The site on this barstar family protein from Mycobacterium poses a mixed chemical problem. Its strands and loops offer backbone groups that need hydrogen-bond partners, while nonpolar side chains lie among charged ones. A binder has to cover the greasy surface without stranding polar groups away from water.

Target sequence: MRTIAGARTKTLDALFDAFAEAWHFPPWFGRNRDAFDDCMRDFDNLINTSTGKPPAPGYLTDITDAHLLLVEQPDLFPWFANTMPFYRDYYRDEASPPAAFGLLLSAPADQLHEVRERWLTVGIQIAAVSV

Starting binder, a 74-residue minibinder: RERERERERLRERLAEEFADEIFEYDDDDPELTRLLEEEIERIEEENGEGGVSFEGLEKIRDVMIDHYLDNVFQ

A model of the two together, with the target as the first chain:
């Protein structure tokens, strides 16, 4: 699983480092939002050349402490949040064969409501079964 | 009998909320965490590290919904 600690995503620069590590971005990654988008849309992400395993049928990313996502740069959160459904649709509609793109968000119980509301404020309903 | 109808109505409502592939869960729930980890391990054995199929996402959704419903309707 591509697991990213939300504590490592509090700023845009930290988020770039965390995703580059988890998603294995190339070392020349340009560290800007356009470069991030290029890397996330690269269908070579589905190829497992370094391990010799067959191509993945999709990817699942797990973000822990999700309440900390871009918490030090909150004006950037809508950009990040809106890219996730875009990548889901992009992989489903443009990959050949179609590929899955899923996102798991976890947080301590007392932060889950705030995570859900933060995404809802951007217009994205996240699925939750919580206490 | 009425309890089964109530469970089915709630399941239908939850399935609509889980129509999107962005999920949230309580990491203070150790049984749910265990069930998810077991399902994800099975998925990764089939698809590689971080790999998931559309069917795998549906199974993750089902783990979350069934766990919640089991707790509500013991």
């Amino acid at each position: 699983m591509r697991t990213i600690a939300g504590a490592r995503t509090k700023t845009l620069d930290a988020l770039f480092d965390a995703f580059a590590e988890a998603w294995h971005f190339p070392p020349w990654f340009g560290r800007n939002r356009d470069a991030f988008d290029d890397c996330m849309r690269d269908f070579d992400n589905l190829i497992n050349t370094s391990t010799g395993k067959p191509p993945a049928p999709g990817y699942l990313t797990d973000i822990t402490d999700a309440h900390l996502l871009l918490v030090e740069q909150p004006d950037l959160f809508p950009w990040f949040a809106n890219t996730m459904p875009f990548y889901r649709d992009y992989y489903r509609d443009e990959a050949s064969p179609p590929a899955a793109f899923g996102l798991l968000l976890s947080a301590p119980a007392d932060q889950l409501h705030e995570v859900r509301e933060r995404w809802l404020t951007v217009g994205i309903q996240i699925a939750a079964v919580s206490v | 009998r009425e309890r089964e109808r109530e469970r089915e109505r709630l399941r239908e409502r939850l399935a609509e909320e889980f129509a999107d592939e962005i999920f949230e869960y309580d990491d203070d729930d150790p049984e749910l965490t265990r069930l998810l980890e077991e399902e994800i391990e099975r998925i990764e054995e089939e698809n590689g590290e971080g790999g998931v199929s559309f069917e795998g996402l549906e199974k993750i959704r089902d783990v979350m919904i069934d766990h919640y419903l089991d707790n509500v309707f013991q």

The binder's strand, residues 22 to 26, pairs with the target's backbone at L103 and L105 on one side and A127 on the other. A binder loop also pairs with target G58 and L60. All structures and binding changes here are a computational model's predictions, not observations. Each trial edits the baseline, meaning the best design so far.

## Trial 1: F23L and N47Y

Binder F23 makes backbone hydrogen bonds with target L103 and L105, while binder N47, in the second helix, rests against target P57. Incorporating both edits is predicted to leave affinity about the same, so neither is kept. The leucine retains the bonds and reaches target L104, and the tyrosine stays on P57. Backbone pairing probably depends little on which of these side chains occupies position 23.

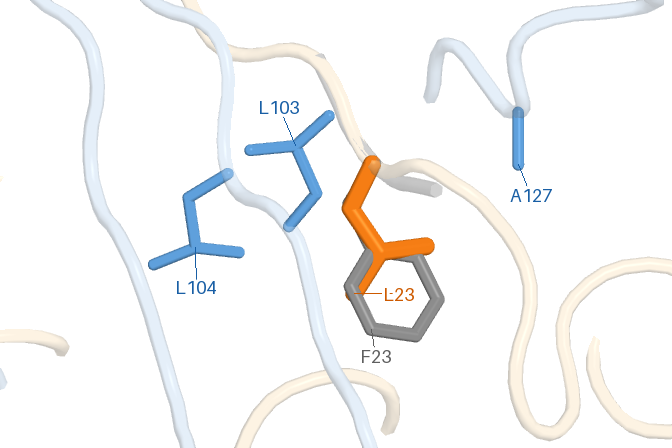
F23L is shown with target L103, L104 and A127, with the old side chain gray, the new one orange and target residues blue. These views use one predicted model apiece and draw its polar contacts as dashes; the text goes by what most predictions agree on, which may be fewer bonds.

## Trial 2: E49P

Binder E49, in a loop, only grazes target M1 and Y59. Predicted binding after E49P remains comparable, and the baseline stands. Proline brushes the same residues and target N48, which suggests a peripheral position.

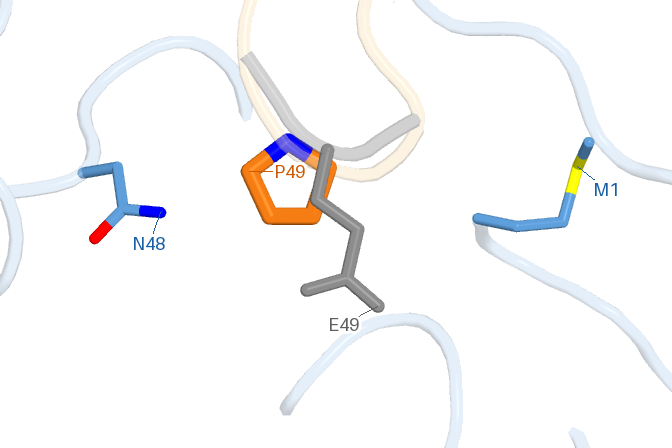
E49P is shown with target M1 and N48.

## Trial 3: F18M

Binder F18, in the first helix, lies against target A127, A128 and V129. With F18M, modelled binding is essentially unaffected, and the edit is set aside. Methionine covers the same residues, so a flexible nonpolar chain apparently serves as well as the ring.

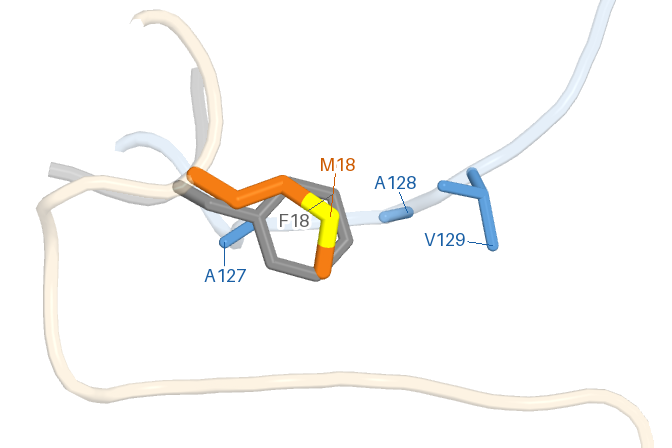
F18M is shown with target A127, A128 and V129.

## Trial 4: E24D

In the binder's strand, E24 contacts target L112, I126 and A128 and pairs with the backbone of A127. The predicted effect of E24D is neutral, so glutamate stays. Aspartate keeps the pairing, touches target L105 and forms a salt bridge with target R116, but leaves A128, while binder D26 loses L112. These gains and losses may cancel.

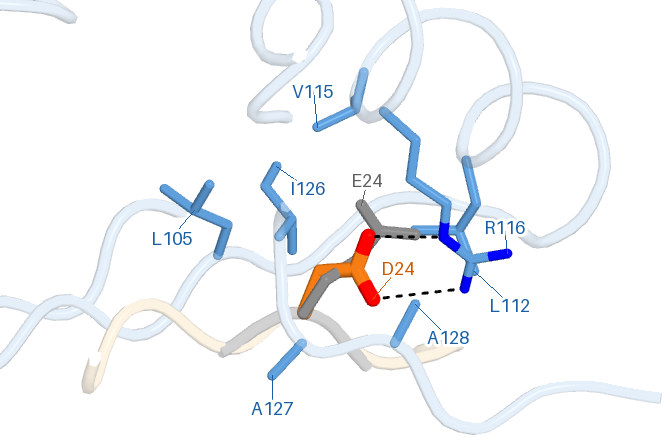
E24D is shown with target L105, L112, R116 and I126.

## Trial 5: D27V

Binder D27, just past the strand, touches target A107 and bonds to it backbone to backbone. Incorporating D27V is not expected to alter affinity appreciably, and the baseline is unchanged. Valine keeps the bond and adds contact with target S106 and P108, but this extra coverage seems to be worth little.

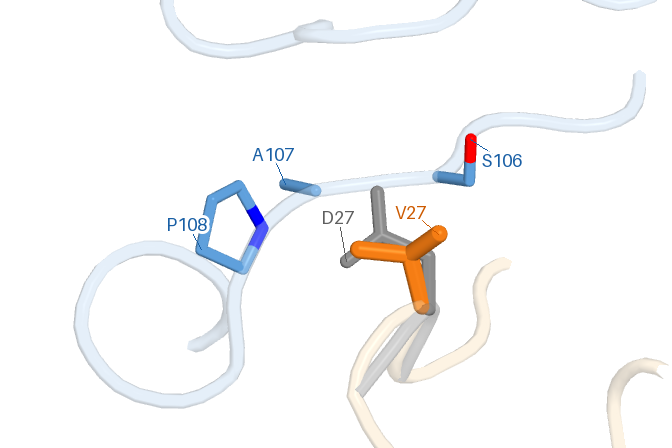
D27V is shown with target S106, A107 and P108.

## Trial 6: D27K

The same binder aspartate, resting on target A107, now becomes lysine. Predicted binding improves, and D27K enters the baseline. Lysine preserves the backbone bond and forms a salt bridge with target D65, while binder D28 gains contact with target P108. Since valine also removes the negative charge without benefit, the new charge pairing is the likely cause.

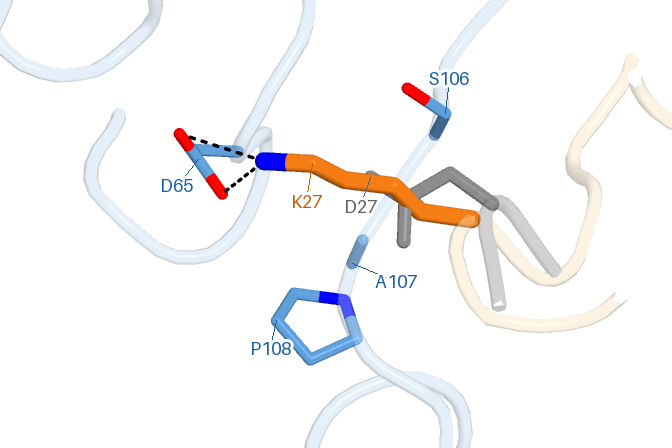
D27K is shown with target D65, S106, A107 and P108.

## Trial 7: F18G

This edit strips binder F18 of the side chain that covers target A127 to V129. Computed binding is largely unaffected, and the edit is not carried forward. Glycine makes no lasting target contact, but binder R13 bonds to the backbone of target A128 and binder I22 reaches target L105. Other contacts lapse, so either the rearrangement compensates or the ring contributes little.

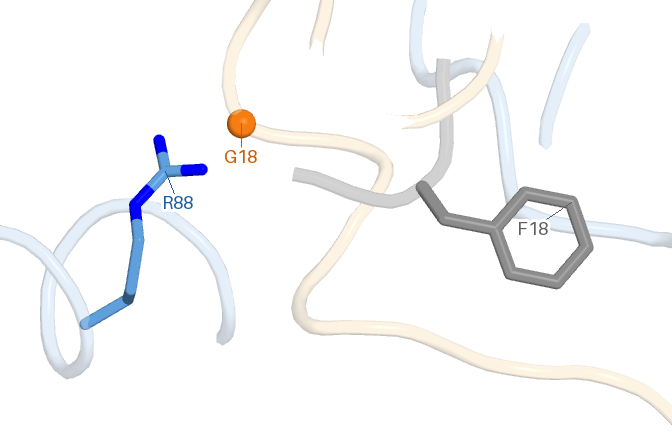
F18G is shown with target R88, with the old binder laid onto the new pose.

## Trial 8: M64A

Binder M64, in the third helix, has only glancing contact with target V129. The predicted effect of M64A is detrimental, so methionine stays. Alanine sits against V129, yet binder Y25 and D28 lose their packing against target L104 and A109, respectively. Methionine may support the binder's own fold and so help position the strand.

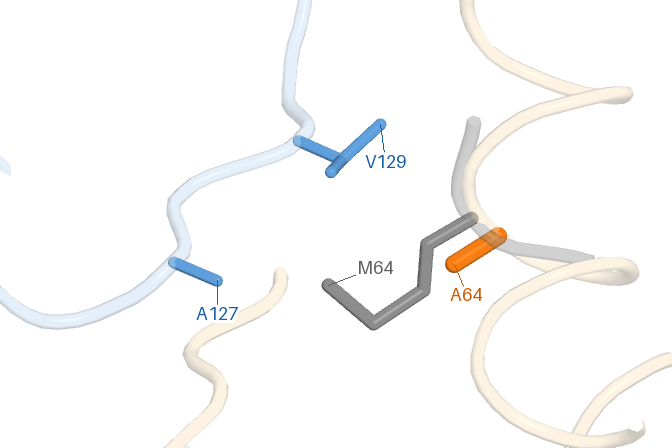
M64A is shown with target A127 and V129.

## Trial 9: F18M and E21P

Binder F18 covers target A127 to V129, while binder E21, just before the strand, leans on target R88 and pairs with the backbone of target L103. Incorporating both edits is predicted to boost affinity, and both join the baseline. The new residues keep the same partners, so the contacts do not explain the gain. Proline may stiffen the entry to the strand. F18M alone is neutral on an earlier baseline, but E21P is not tested alone, so the credit stays with the pair.

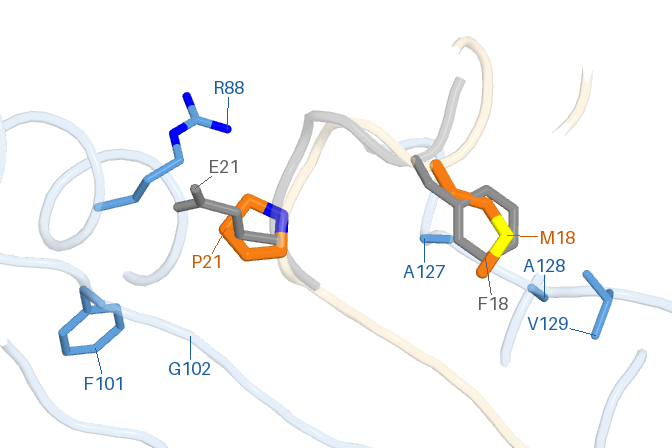
F18M and E21P are shown with target R88, G102 and A127 to V129.

## Trial 10: D28E

Binder loop residue D28 touches target P108 and A109 and hydrogen-bonds to the A109 backbone. Modelled binding after D28E remains comparable, and aspartate is retained. Glutamate loses the packing against A109 but keeps the hydrogen bond, which may be what matters more.

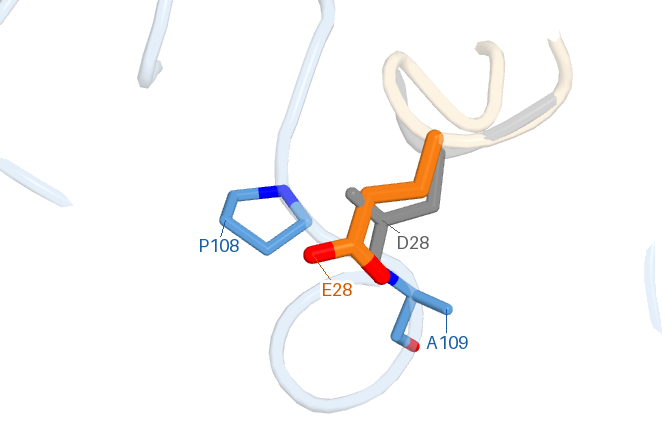
D28E is shown with target P108 and A109.

## Trial 11: G51K

Binder G51, in a loop, scarcely reaches target A56, G58 and Y59. With G51K, predicted binding improves, and the edit is carried forward. Lysine hydrogen-bonds to target N48 and lies against A56. Its long chain and polar tip probably help by engaging surface that glycine cannot, although contacts also shift elsewhere.

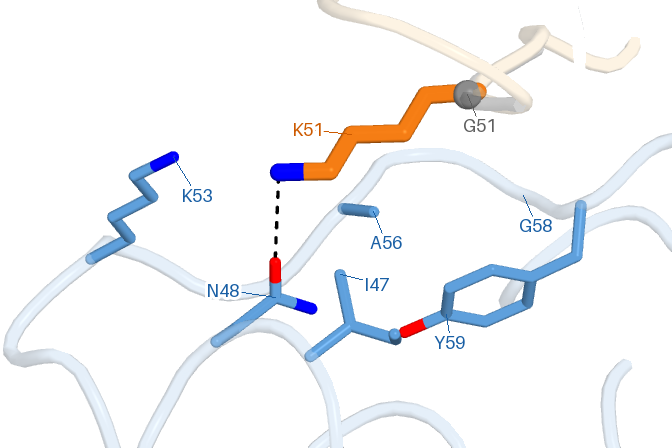
G51K is shown with target N48, A56, G58 and Y59.

## Trial 12: E24Y

In this baseline, binder E24 lies against target L112, V115, R116 and I126 and pairs with A127. The computed effect of E24Y on binding is detrimental, and the edit is dropped. Tyrosine touches more of the target, including L105 to A107, and bonds to the L112 backbone, but loses R116. Both glutamate and aspartate fare better, suggesting that an acid near this arginine suits the site more than a bulky ring.

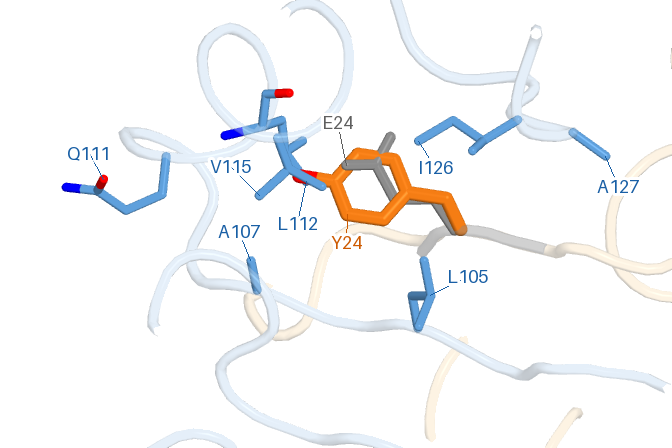
E24Y is shown with target L105, A107, L112, V115 and I126.

## Trial 13: D26N

Binder D26 ends the strand, touching target A109 and L112 and bonding to the A109 backbone. Incorporating D26N is predicted to make little difference to affinity, so the baseline holds. Asparagine reproduces these contacts, implying that the charge is dispensable here.

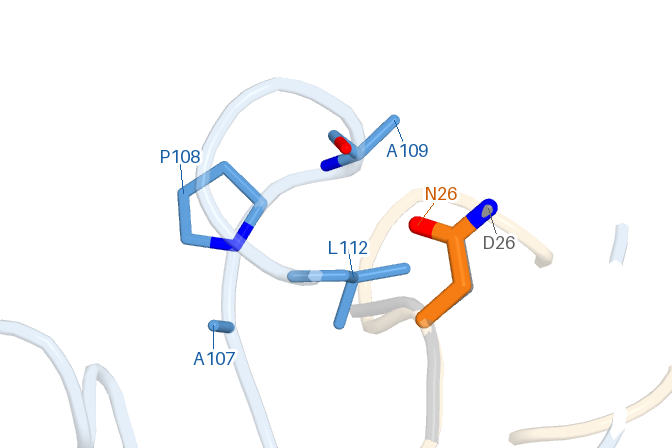
D26N is shown with target A107, P108, A109 and L112.

## Trial 14: E49R and L57P

Binder E49 now rests on target M1, and binder L57, in the third helix, on target A100. Predicted binding after these edits deteriorates sharply, and both are discarded. The binder can no longer be placed reliably, so there are no new contacts to interpret. Proline lacks the backbone NH that a helix uses and is a plausible culprit, but the arginine's effect cannot be separated from it.

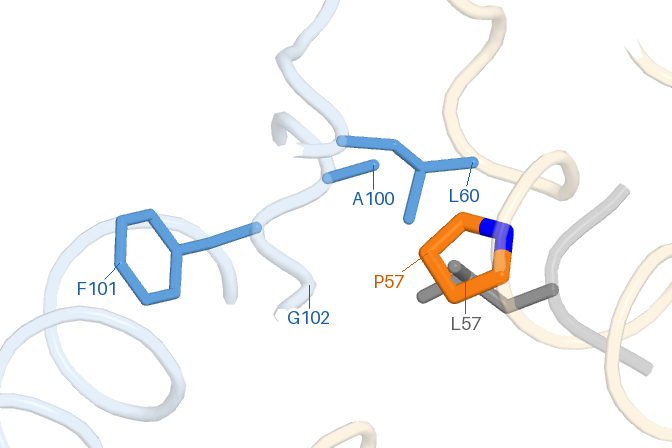
L57P is shown with target L60, A100, F101 and G102.

## Trial 15: I22L

In the binder's strand, I22 nestles among target L103, L105, W119 and I126 and pairs with the A127 backbone. With I22L, predicted binding suffers, so isoleucine stays. Leucine keeps the pairing, but of that nonpolar cluster it touches only L103. Isoleucine branches closer to the backbone, which probably suits both the pocket and the strand.

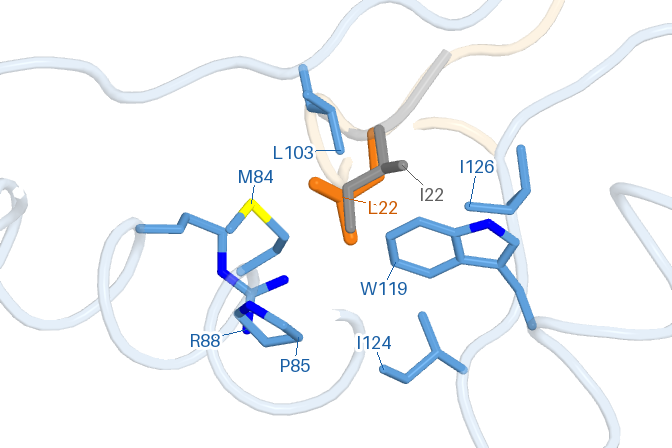
I22L is shown with target M84, L103, W119 and I126.

## Trial 16: I22L and D28E

Binder I22 occupies that same cluster, and binder D28 engages target P108 and A109. The modelled effect of editing both is unfavorable for binding, and neither edit is kept. Leucine again loses target L105, W119 and I126, while glutamate holds the bond to A109. The single edits point to I22L as the likely cause.

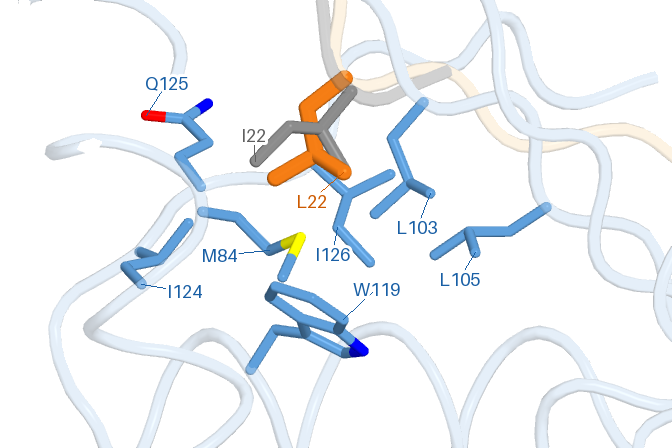
I22L is shown with target L103, L105, W119 and I126.

## Trial 17: D28W

Tryptophan replaces binder D28, which touches target P108 and A109 and bonds to the latter's backbone. Incorporating D28W is predicted to reduce affinity greatly, and the baseline stands. Only the P108 contact survives at this position. Unlike either acid, the tryptophan side chain cannot accept a conventional hydrogen bond, and that loss, perhaps compounded by its bulk, may explain the drop.

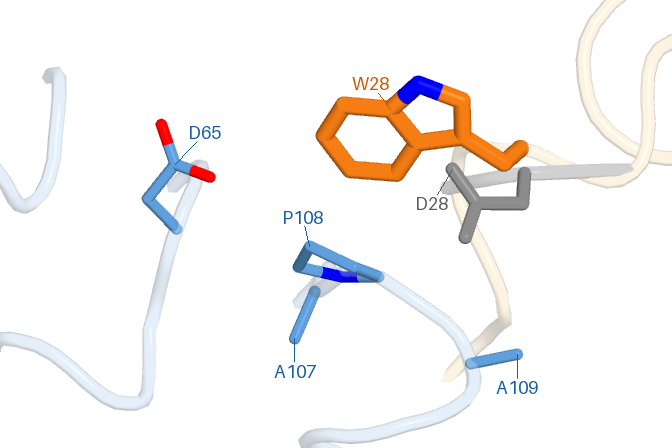
D28W is shown with target D65, A107, P108 and A109.

## What this target wants

The best design comes from trial 11 and carries F18M, E21P, D27K and G51K. It is predicted to bind far better than the starting design, and its interface is modelled with confidence.

Final sequence: RERERERERLRERLAEEMADPIFEYDKDDPELTRLLEEEIERIEEENGEGKVSFEGLEKIRDVMIDHYLDNVFQ

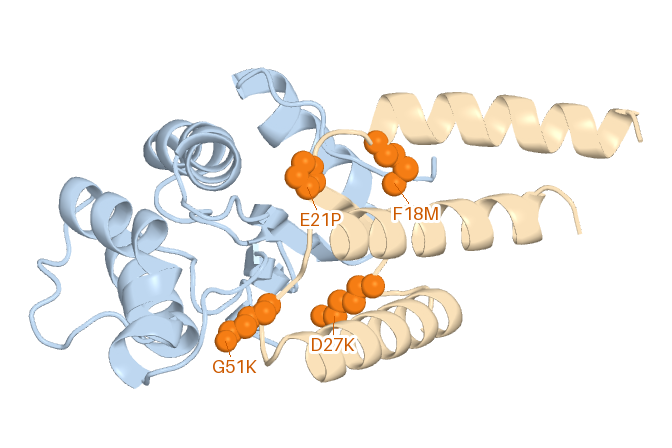
The final complex is shown with the target pale blue, the binder pale orange and the side chains that differ from the start as orange spheres.

The predictions favor a binder strand paired with the target's backbone along L103 to A107 and at A127. Along this stretch of the binder, they favor isoleucine at 22 for the nonpolar pocket, an acid at 24 near target R116, lysine at 27 opposite target D65, and an acidic hydrogen-bond acceptor at 28 for target A109. Proline at 21 is favored together with methionine at 18. In the binder loop that pairs with target G58 and L60, lysine at 51 is preferred to glycine. Binder positions 18, 23, 26, 47 and 49 tolerate at least some change.

The predictions disfavor leucine at binder position 22, tyrosine at 24, tryptophan at 28, alanine at 64, and the combination of arginine at 49 with proline at 57. Overall, they reward a close nonpolar fit and well-placed polar partners more reliably than added contact alone.